# Shaping a minibinder for a Streptomyces anti-sigma factor antagonist

Our target was an anti-sigma factor antagonist from Streptomyces. The site was mostly helical, with hydrophobic L60, L64, L84, I87, V88 and V93 alongside the more polar S57, T58, H61, H67 and Q68 in this sequence: MTIHQPQPATPGPLPVNAPHGDFDEDTLPPLEIRIREAVNTHGGLILDAGNITFGDSTFLHLLLATHQQADLRIAAPSPAVTRLISIVGADQVLSIHPTVEAALHG

We started from an 85-residue minibinder: MSPGDAREFRAAIAILARAEREGGAPLSPEEEAQVSRTHDRYVDRVPVLFQQMLKQLFERAKGMTGLERIIFMKLVIELILRFLA

Predicted starting complex, target first:
């Protein structure tokens, strides 16, 4: 079965999502839904990661998979997210911005 | 993914989880080979964009010791699994 490929919505400003707390297999699904909606409607999103206090391999996989298929911009990553991204070397592949304002301008 | 692939990932992750519980205990040569084979067999099946990142992380981990080595190896194996599952 071919994966459904919705046409991206008319381009407009990327929505900003600012989740908080820890993200692992048990807590990730609401964030996955919001990311999928943003991707389907807007072709991407700005993820304000300043209030994410923990992420595991499940969370990291979501970021990488989203980056592969959409315009994902990570803004203001918390120390925990910064360490995770840096440890893996994902800063070489992800779009990371020091502030939401910077991410809005690209 | 096949039942055999899933079994191989479970075995590699179990080795690493046990070593992690033991505070970063050294892997035996047989355990080291098992983990390396799992990485080497499957890393090229992940999306091309991430293959070099994962290979570099795994090589970096092999140059580490103790708990850090185990945590980084486990992260690589888990990421490969999540892309393939």
């Amino acid at each position: 079965m071919t994966i459904h490929q919705p046409q991206p919505a008319t381009p407009g400003p990327l929505p900003v999502n600012a989740p908080h707390g820890d993200f692992d297999e048990d807590t990730l699904p609401p964030l996955e839904i919001r990311i999928r909606e943003a991707v389907n409607t807007h072709g991407g999103l700005i993820l304000d990661a300043g209030n994410i206090t923990f992420g595991d391999s499940t969370f990291l996989h979501l970021l990488l998979a989203t980056h592969q298929q959409a315009d994902l911009r990570i803004a203001a990553p918390s120390p925990a997210v910064t360490r995770l991204i840096s440890i893996v070397g994902a800063d070489q592949v992800l779009s990371i911005h020091p502030t939401v304002e910077a991410a809005l301008h690209g | 993914m096949s039942p055999g692939d899933a079994r191989e990932f479970r075995a590699a992750i179990a080795i690493l989880a046990r070593a992690e519980r033991e505070g970063g205990a050294p892997l035996s040569p047989e355990e080291e080979a098992q983990v390396s084979r799992t990485h080497d067999r499957y890393v090229d099946r992940v999306p091309v964009l991430f293959q070099q990142m994962l290979k570099q992380l795994f090589e970096r981990a092999k140059g580490m010791t103790g708990l850090e080595r185990i945590i980084f190896m486990k992260l690589v194996i888990e990421l490969i699994l999540r892309f393939l599952a």

All structures and binding outcomes here were computed, not measured. Each design made one or two swaps in the best design so far, whose helices 3 and 4 faced the target.

## The aromatic contacts and their neighbors

Let's begin with P47L+F50N. The binder's loop residue P47 had rested on target Q68, while F50, in helix 3, had covered target L64, Q68 and V93. Predicted affinity decreased sharply. L47 only grazed Q68, and N50 hydrogen-bonded to it but left the two hydrophobic residues. Losing the ring was a likely cause, though the proline may have mattered too.

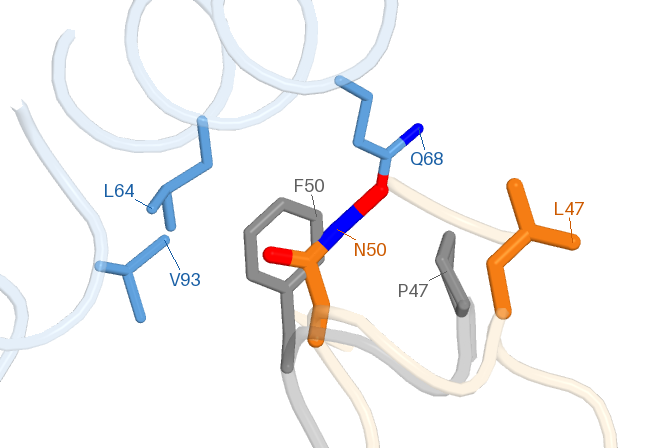
P47L+F50N beside target L64, Q68 and V93, with old side chains gray, new ones orange and target residues blue. Dashes in these pictures mark polar contacts in a single prediction; a bond that most other predictions lack is treated as absent in the text.

R82T+F83L took us to helix 4. There R82 had hydrogen-bonded to target S57 and T58 and leaned on H61, while F83 had touched target H61 and L64. The modelled interaction got much weaker. No reliable bound arrangement emerged, so we could only suspect that the smaller side chains fell short of these partners.

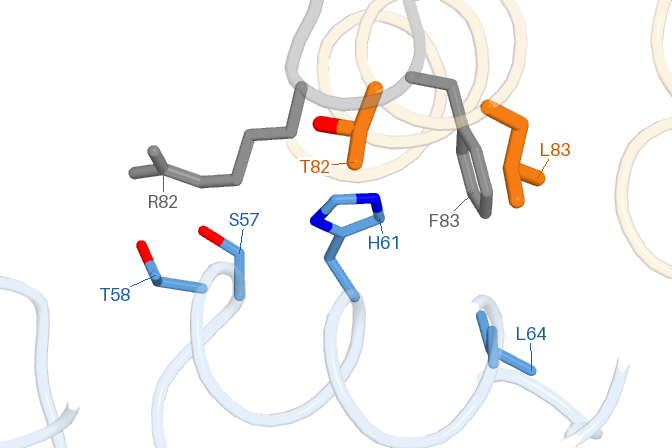
R82T+F83L with target S57, T58, H61 and L64.

L49F+F72I changed both helices: L49 had brushed target H67 and V93, and F72 had lain against target I87. This design was expected to be a weaker binder. F49 engaged both its neighbors and I72 kept I87, although binder M53 lost target G89. Those contacts offered no clear explanation.

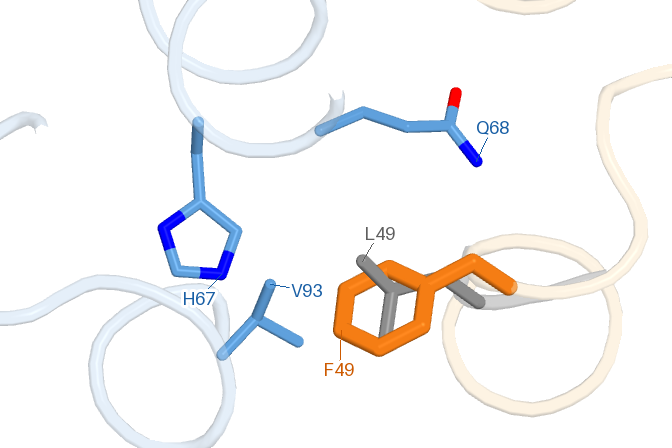
L49F with target H67, Q68 and V93.

## Around target I87

Next came R60M+F72L. The binder's R60, in helix 3, had donated a hydrogen bond to the backbone of target I87, the residue F72 also touched. Predicted affinity decreased. Both replacements merely skimmed I87, and binder M53 lost target V88, suggesting a looser hold on this corner.

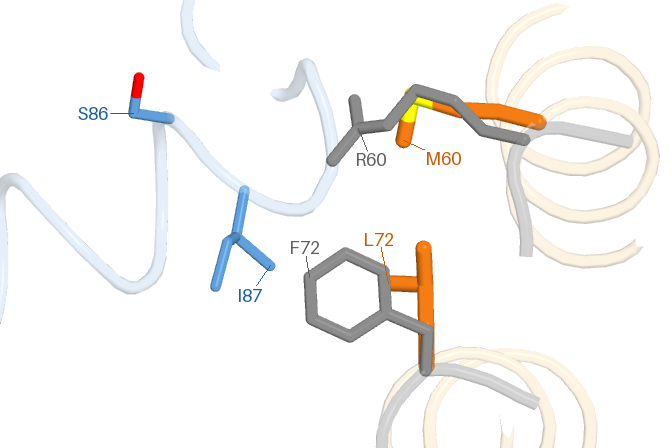
R60M+F72L beside target S86 and I87.

R60E changed only the binder's hydrogen-bond partner for that backbone. It was predicted to destabilize the complex greatly. Glutamate found no lasting contact, probably because a carboxylate cannot donate a hydrogen bond and is repelled by a carbonyl oxygen.

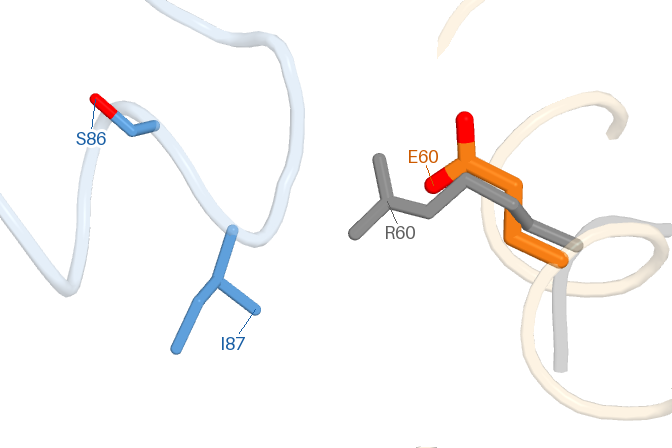
R60E beside target S86 and I87.

## From target S57 across to V88

In L57A+R82Y, binder L57 in helix 3 had touched target V88, and R82 had engaged target S57, T58 and H61. The modelled interaction got stronger, and both swaps were carried forward. A57 still reached V88, while Y82 lay against all three polar residues and hydrogen-bonded to S57. Binder F72 gained target V88, and binder L75 gained target L60 and L84. Helix 4 may have settled more snugly, but neither swap could be credited alone.

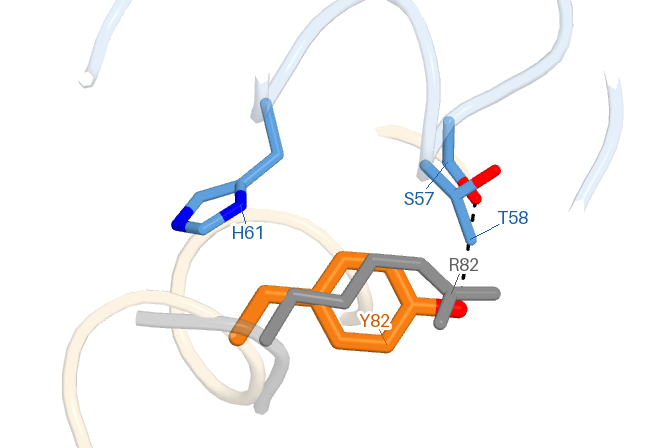
R82Y with target S57, T58 and H61.

A57G+L75K replaced that alanine beside target V88 and the helix 4 leucine spanning target S57, L60, L84 and V88. Predicted affinity hardly moved, and the pair was not kept. G57 made only glancing contacts, and K75 retained just L84. Binder R60 traded its backbone bond for a hydrogen bond to target S86 and a salt bridge to target D91, perhaps offsetting the lost packing.

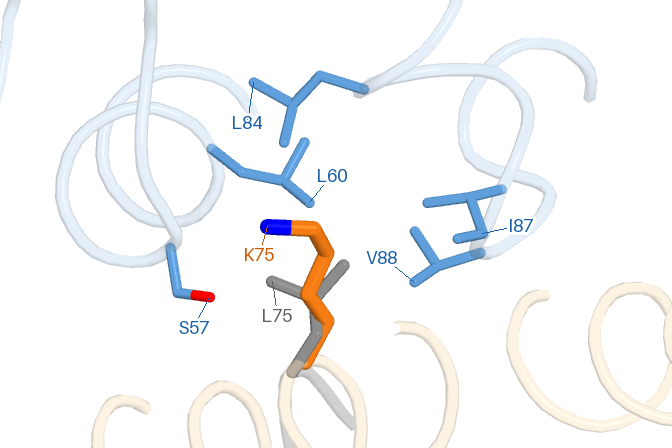
L75K among target S57, L60, L84, I87 and V88.

Now consider F50L+Y82F. F50 had covered target L64, Q68 and V93, and Y82 had hydrogen-bonded to target S57. The result was expected to be a weaker binder. L50 reached only L64, F82 kept its packing without the hydrogen bond, and binder R60 lost its bond to target I87. Any of these losses could have contributed.

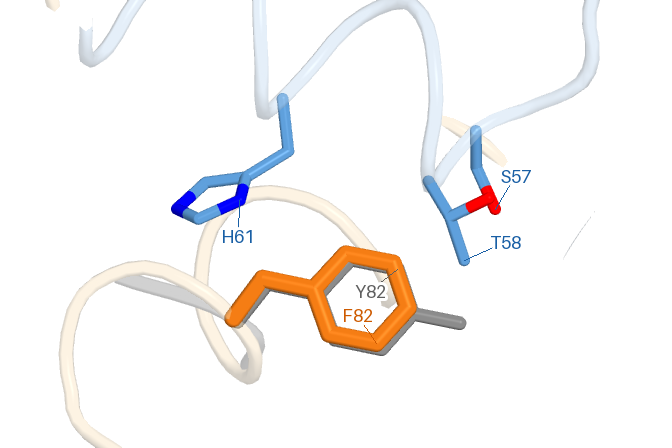
Y82F with target S57, T58 and H61.

F72T put a small polar residue where the ring had touched target I87 and V88. Predicted affinity increased, making this the best design so far. T72 kept only I87, but binder M53 and L79 gained target V88, and binder L75 gained I87. Removing bulk plausibly let these other side chains move closer.

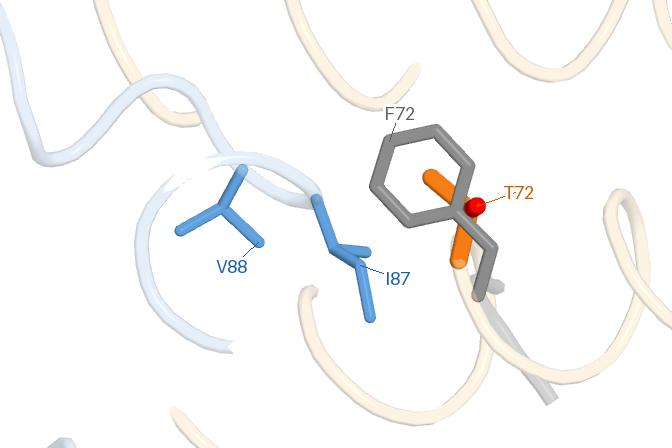
F72T beside target I87 and V88.

## The hydrophobic center and its rim

With T72 in place, P47V+F50Y altered the proline on target Q68 and the ring over target L64, Q68 and V93. The modelled interaction stayed about as strong, and neither swap was retained. V47 still met Q68. Y50 touched target L64, H67 and V93 and hydrogen-bonded to the backbones of L64 and Q68. Those bonds may only have repaid the cost of taking the hydroxyl out of water.

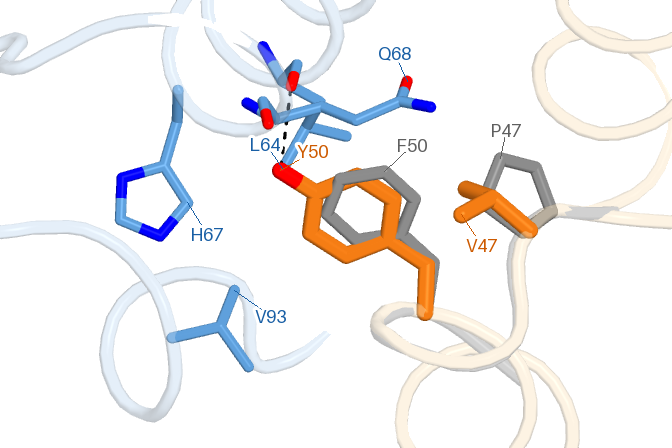
P47V+F50Y with target L64, H67, Q68 and V93.

M53H+L79I involved the middle of the interface. M53, in helix 3, had reached target L64, V88, G89, A90 and V93; L79, in helix 4, had met target L60, H61, L64 and V88. The pair was predicted to destabilize the complex severely, and the binder could not be placed reliably. A polar ring and a side chain branching near the backbone may have fitted this greasy surface poorly.

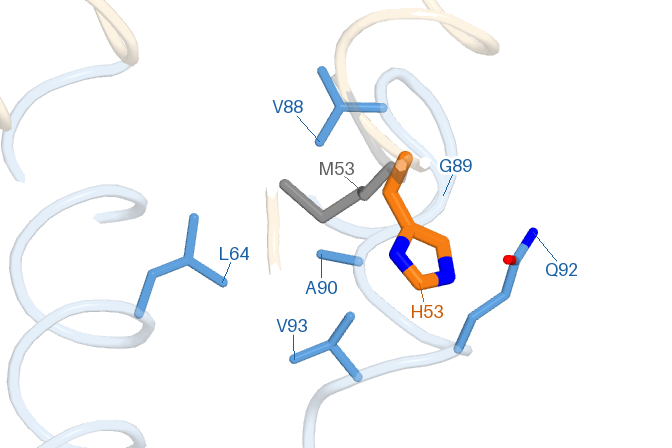
M53H laid onto the earlier design's pose, with target L64, V88, G89, A90, Q92 and V93.

L75V shortened a side chain that had touched target S57, L60, I87 and V88. Predicted affinity was essentially unchanged, so leucine stayed. Valine held just I87 and V88, suggesting that the longer reach added little.

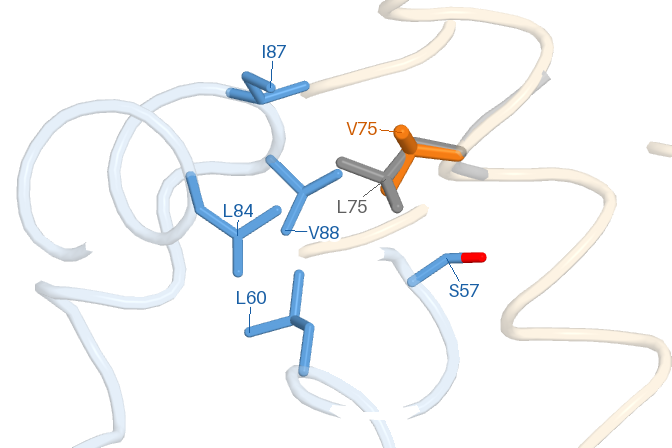
L75V among target S57, L60, L84, I87 and V88.

With F50E, an acid replaced the ring over target L64, Q68 and V93. The modelled interaction got weaker. E50 touched and hydrogen-bonded to Q68 but abandoned L64 and V93. Apparently a polar bond could not substitute for hydrophobic coverage.

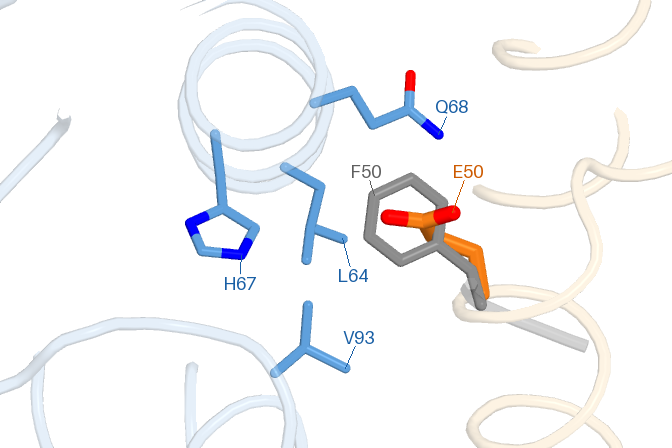
F50E with target L64, H67, Q68 and V93.

F50Y+Y82H changed that same ring and the tyrosine lying along target S57, T58 and H61. This design was expected to bind about equally well and was set aside. Y50 again bonded to the target backbone, while H82 lost T58 but kept H61 and the hydrogen bond to S57. Both seemed to preserve what mattered.

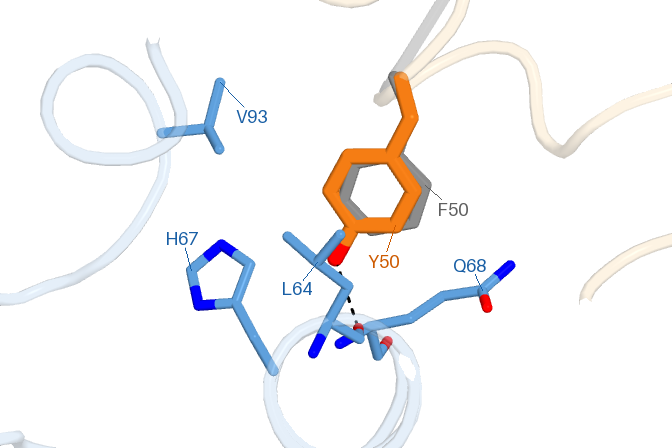
F50Y with target L64, H67, Q68 and V93.

Then came M53D+F83S. M53 had stretched from target L64 to the patch around V88 and V93, and F83 had covered target H61, L64 and A65. Predicted affinity decreased steeply, with no dependable bound structure to inspect. Exchanging two large hydrophobic side chains for short polar ones probably removed packing and brought a charge to a nonpolar surface.

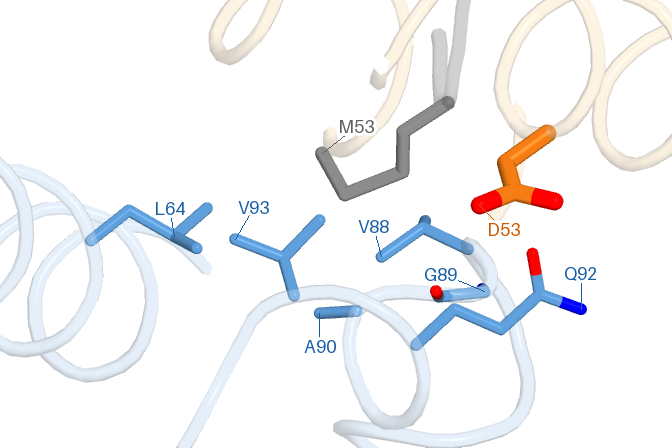
M53D with target L64, V88, G89, A90, Q92 and V93.

L49H+F50Y paired a peripheral leucine, which had initially brushed target H67 and V93, with the ring over target L64, Q68 and V93. The modelled interaction held level, and the swaps were dropped. H49 only grazed V93, and Y50 repeated its backbone bonds. Position 49 appeared to contribute little.

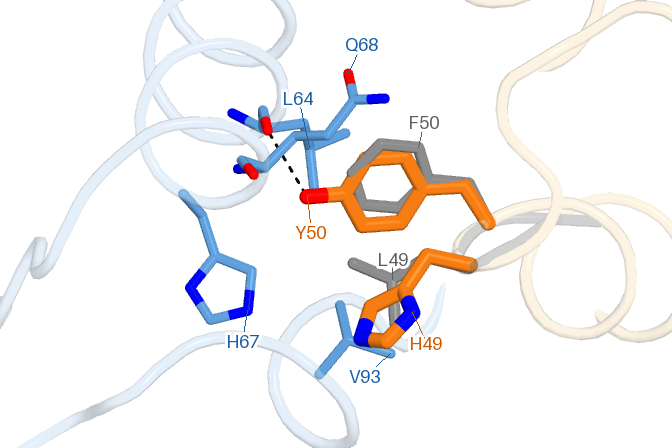
L49H+F50Y with target L64, H67, Q68 and V93.

## Around target H61

F83Y added a hydroxyl to the ring touching target H61, L64 and A65. The swap was predicted to destabilize the complex. Y83 retained only H61, so accommodating the hydroxyl may have pulled the ring off its hydrophobic partners.

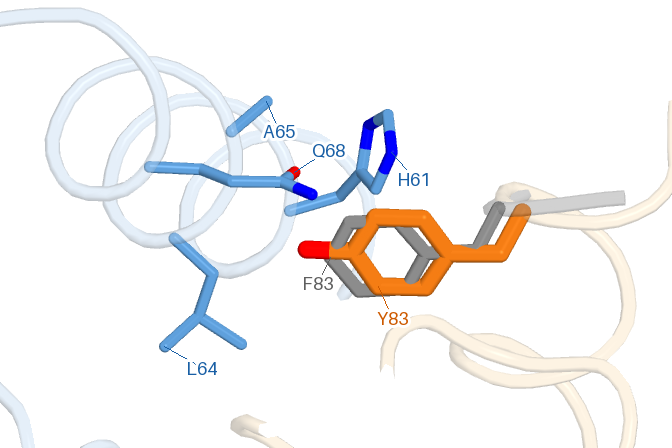
F83Y with target H61, L64, A65 and Q68.

In P3A+Y82R, the helix 1 proline had made no lasting target contact, while Y82 had engaged target S57, T58 and H61. Predicted affinity remained about the same, and neither swap was adopted. A3 stayed off the target; R82 touched all three residues and hydrogen-bonded to each, with backbone involved at H61. This hinted that the earlier gain from L57A+R82Y had not depended on tyrosine.

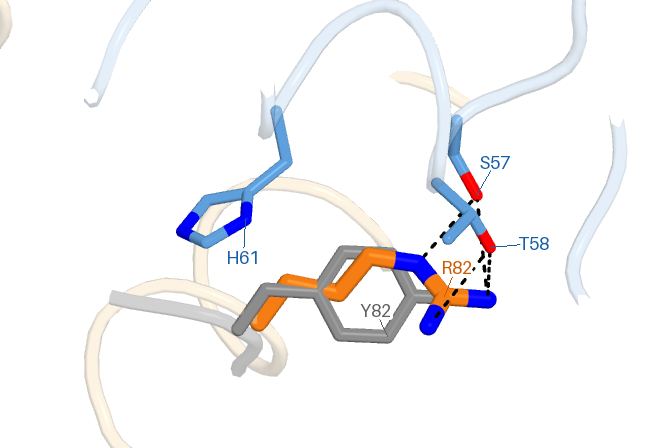
Y82R with target S57, T58 and H61.

## The whole interface

The best design overall carried L57A+F72T+R82Y. Its interface was confidently modelled, and it was expected to be a much stronger binder than the start.

Its sequence was: MSPGDAREFRAAIAILARAEREGGAPLSPEEEAQVSRTHDRYVDRVPVLFQQMLKQAFERAKGMTGLERIITMKLVIELILYFLA

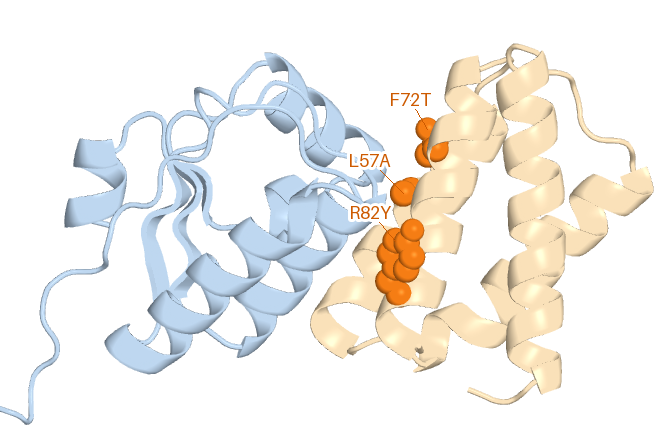
The final complex, with the target pale blue, the binder pale orange and side chains that differ from the start as orange spheres.

So what did this target want? The predictions favored a hydrophobic center of binder F50, M53, L79 and F83, spread over target L64, V88 and their neighbors. Position 50 accepted either phenylalanine or tyrosine, whereas 83 preferred phenylalanine. The case for M53 and L79 rested on their contacts and on paired swaps.

At the edges, they favored hydrogen bonding: binder R60 toward the backbone of target I87, and tyrosine, arginine or histidine at binder position 82 toward target S57. Binder E78 also bonded to S57 but was never varied. Small residues suited binder positions 57 and 72, and 75 was tolerant.

The predictions argued against acids at binder positions 50 and 60, and against short polar residues in the center. Extra hydrogen bonds alone did not ensure higher predicted affinity.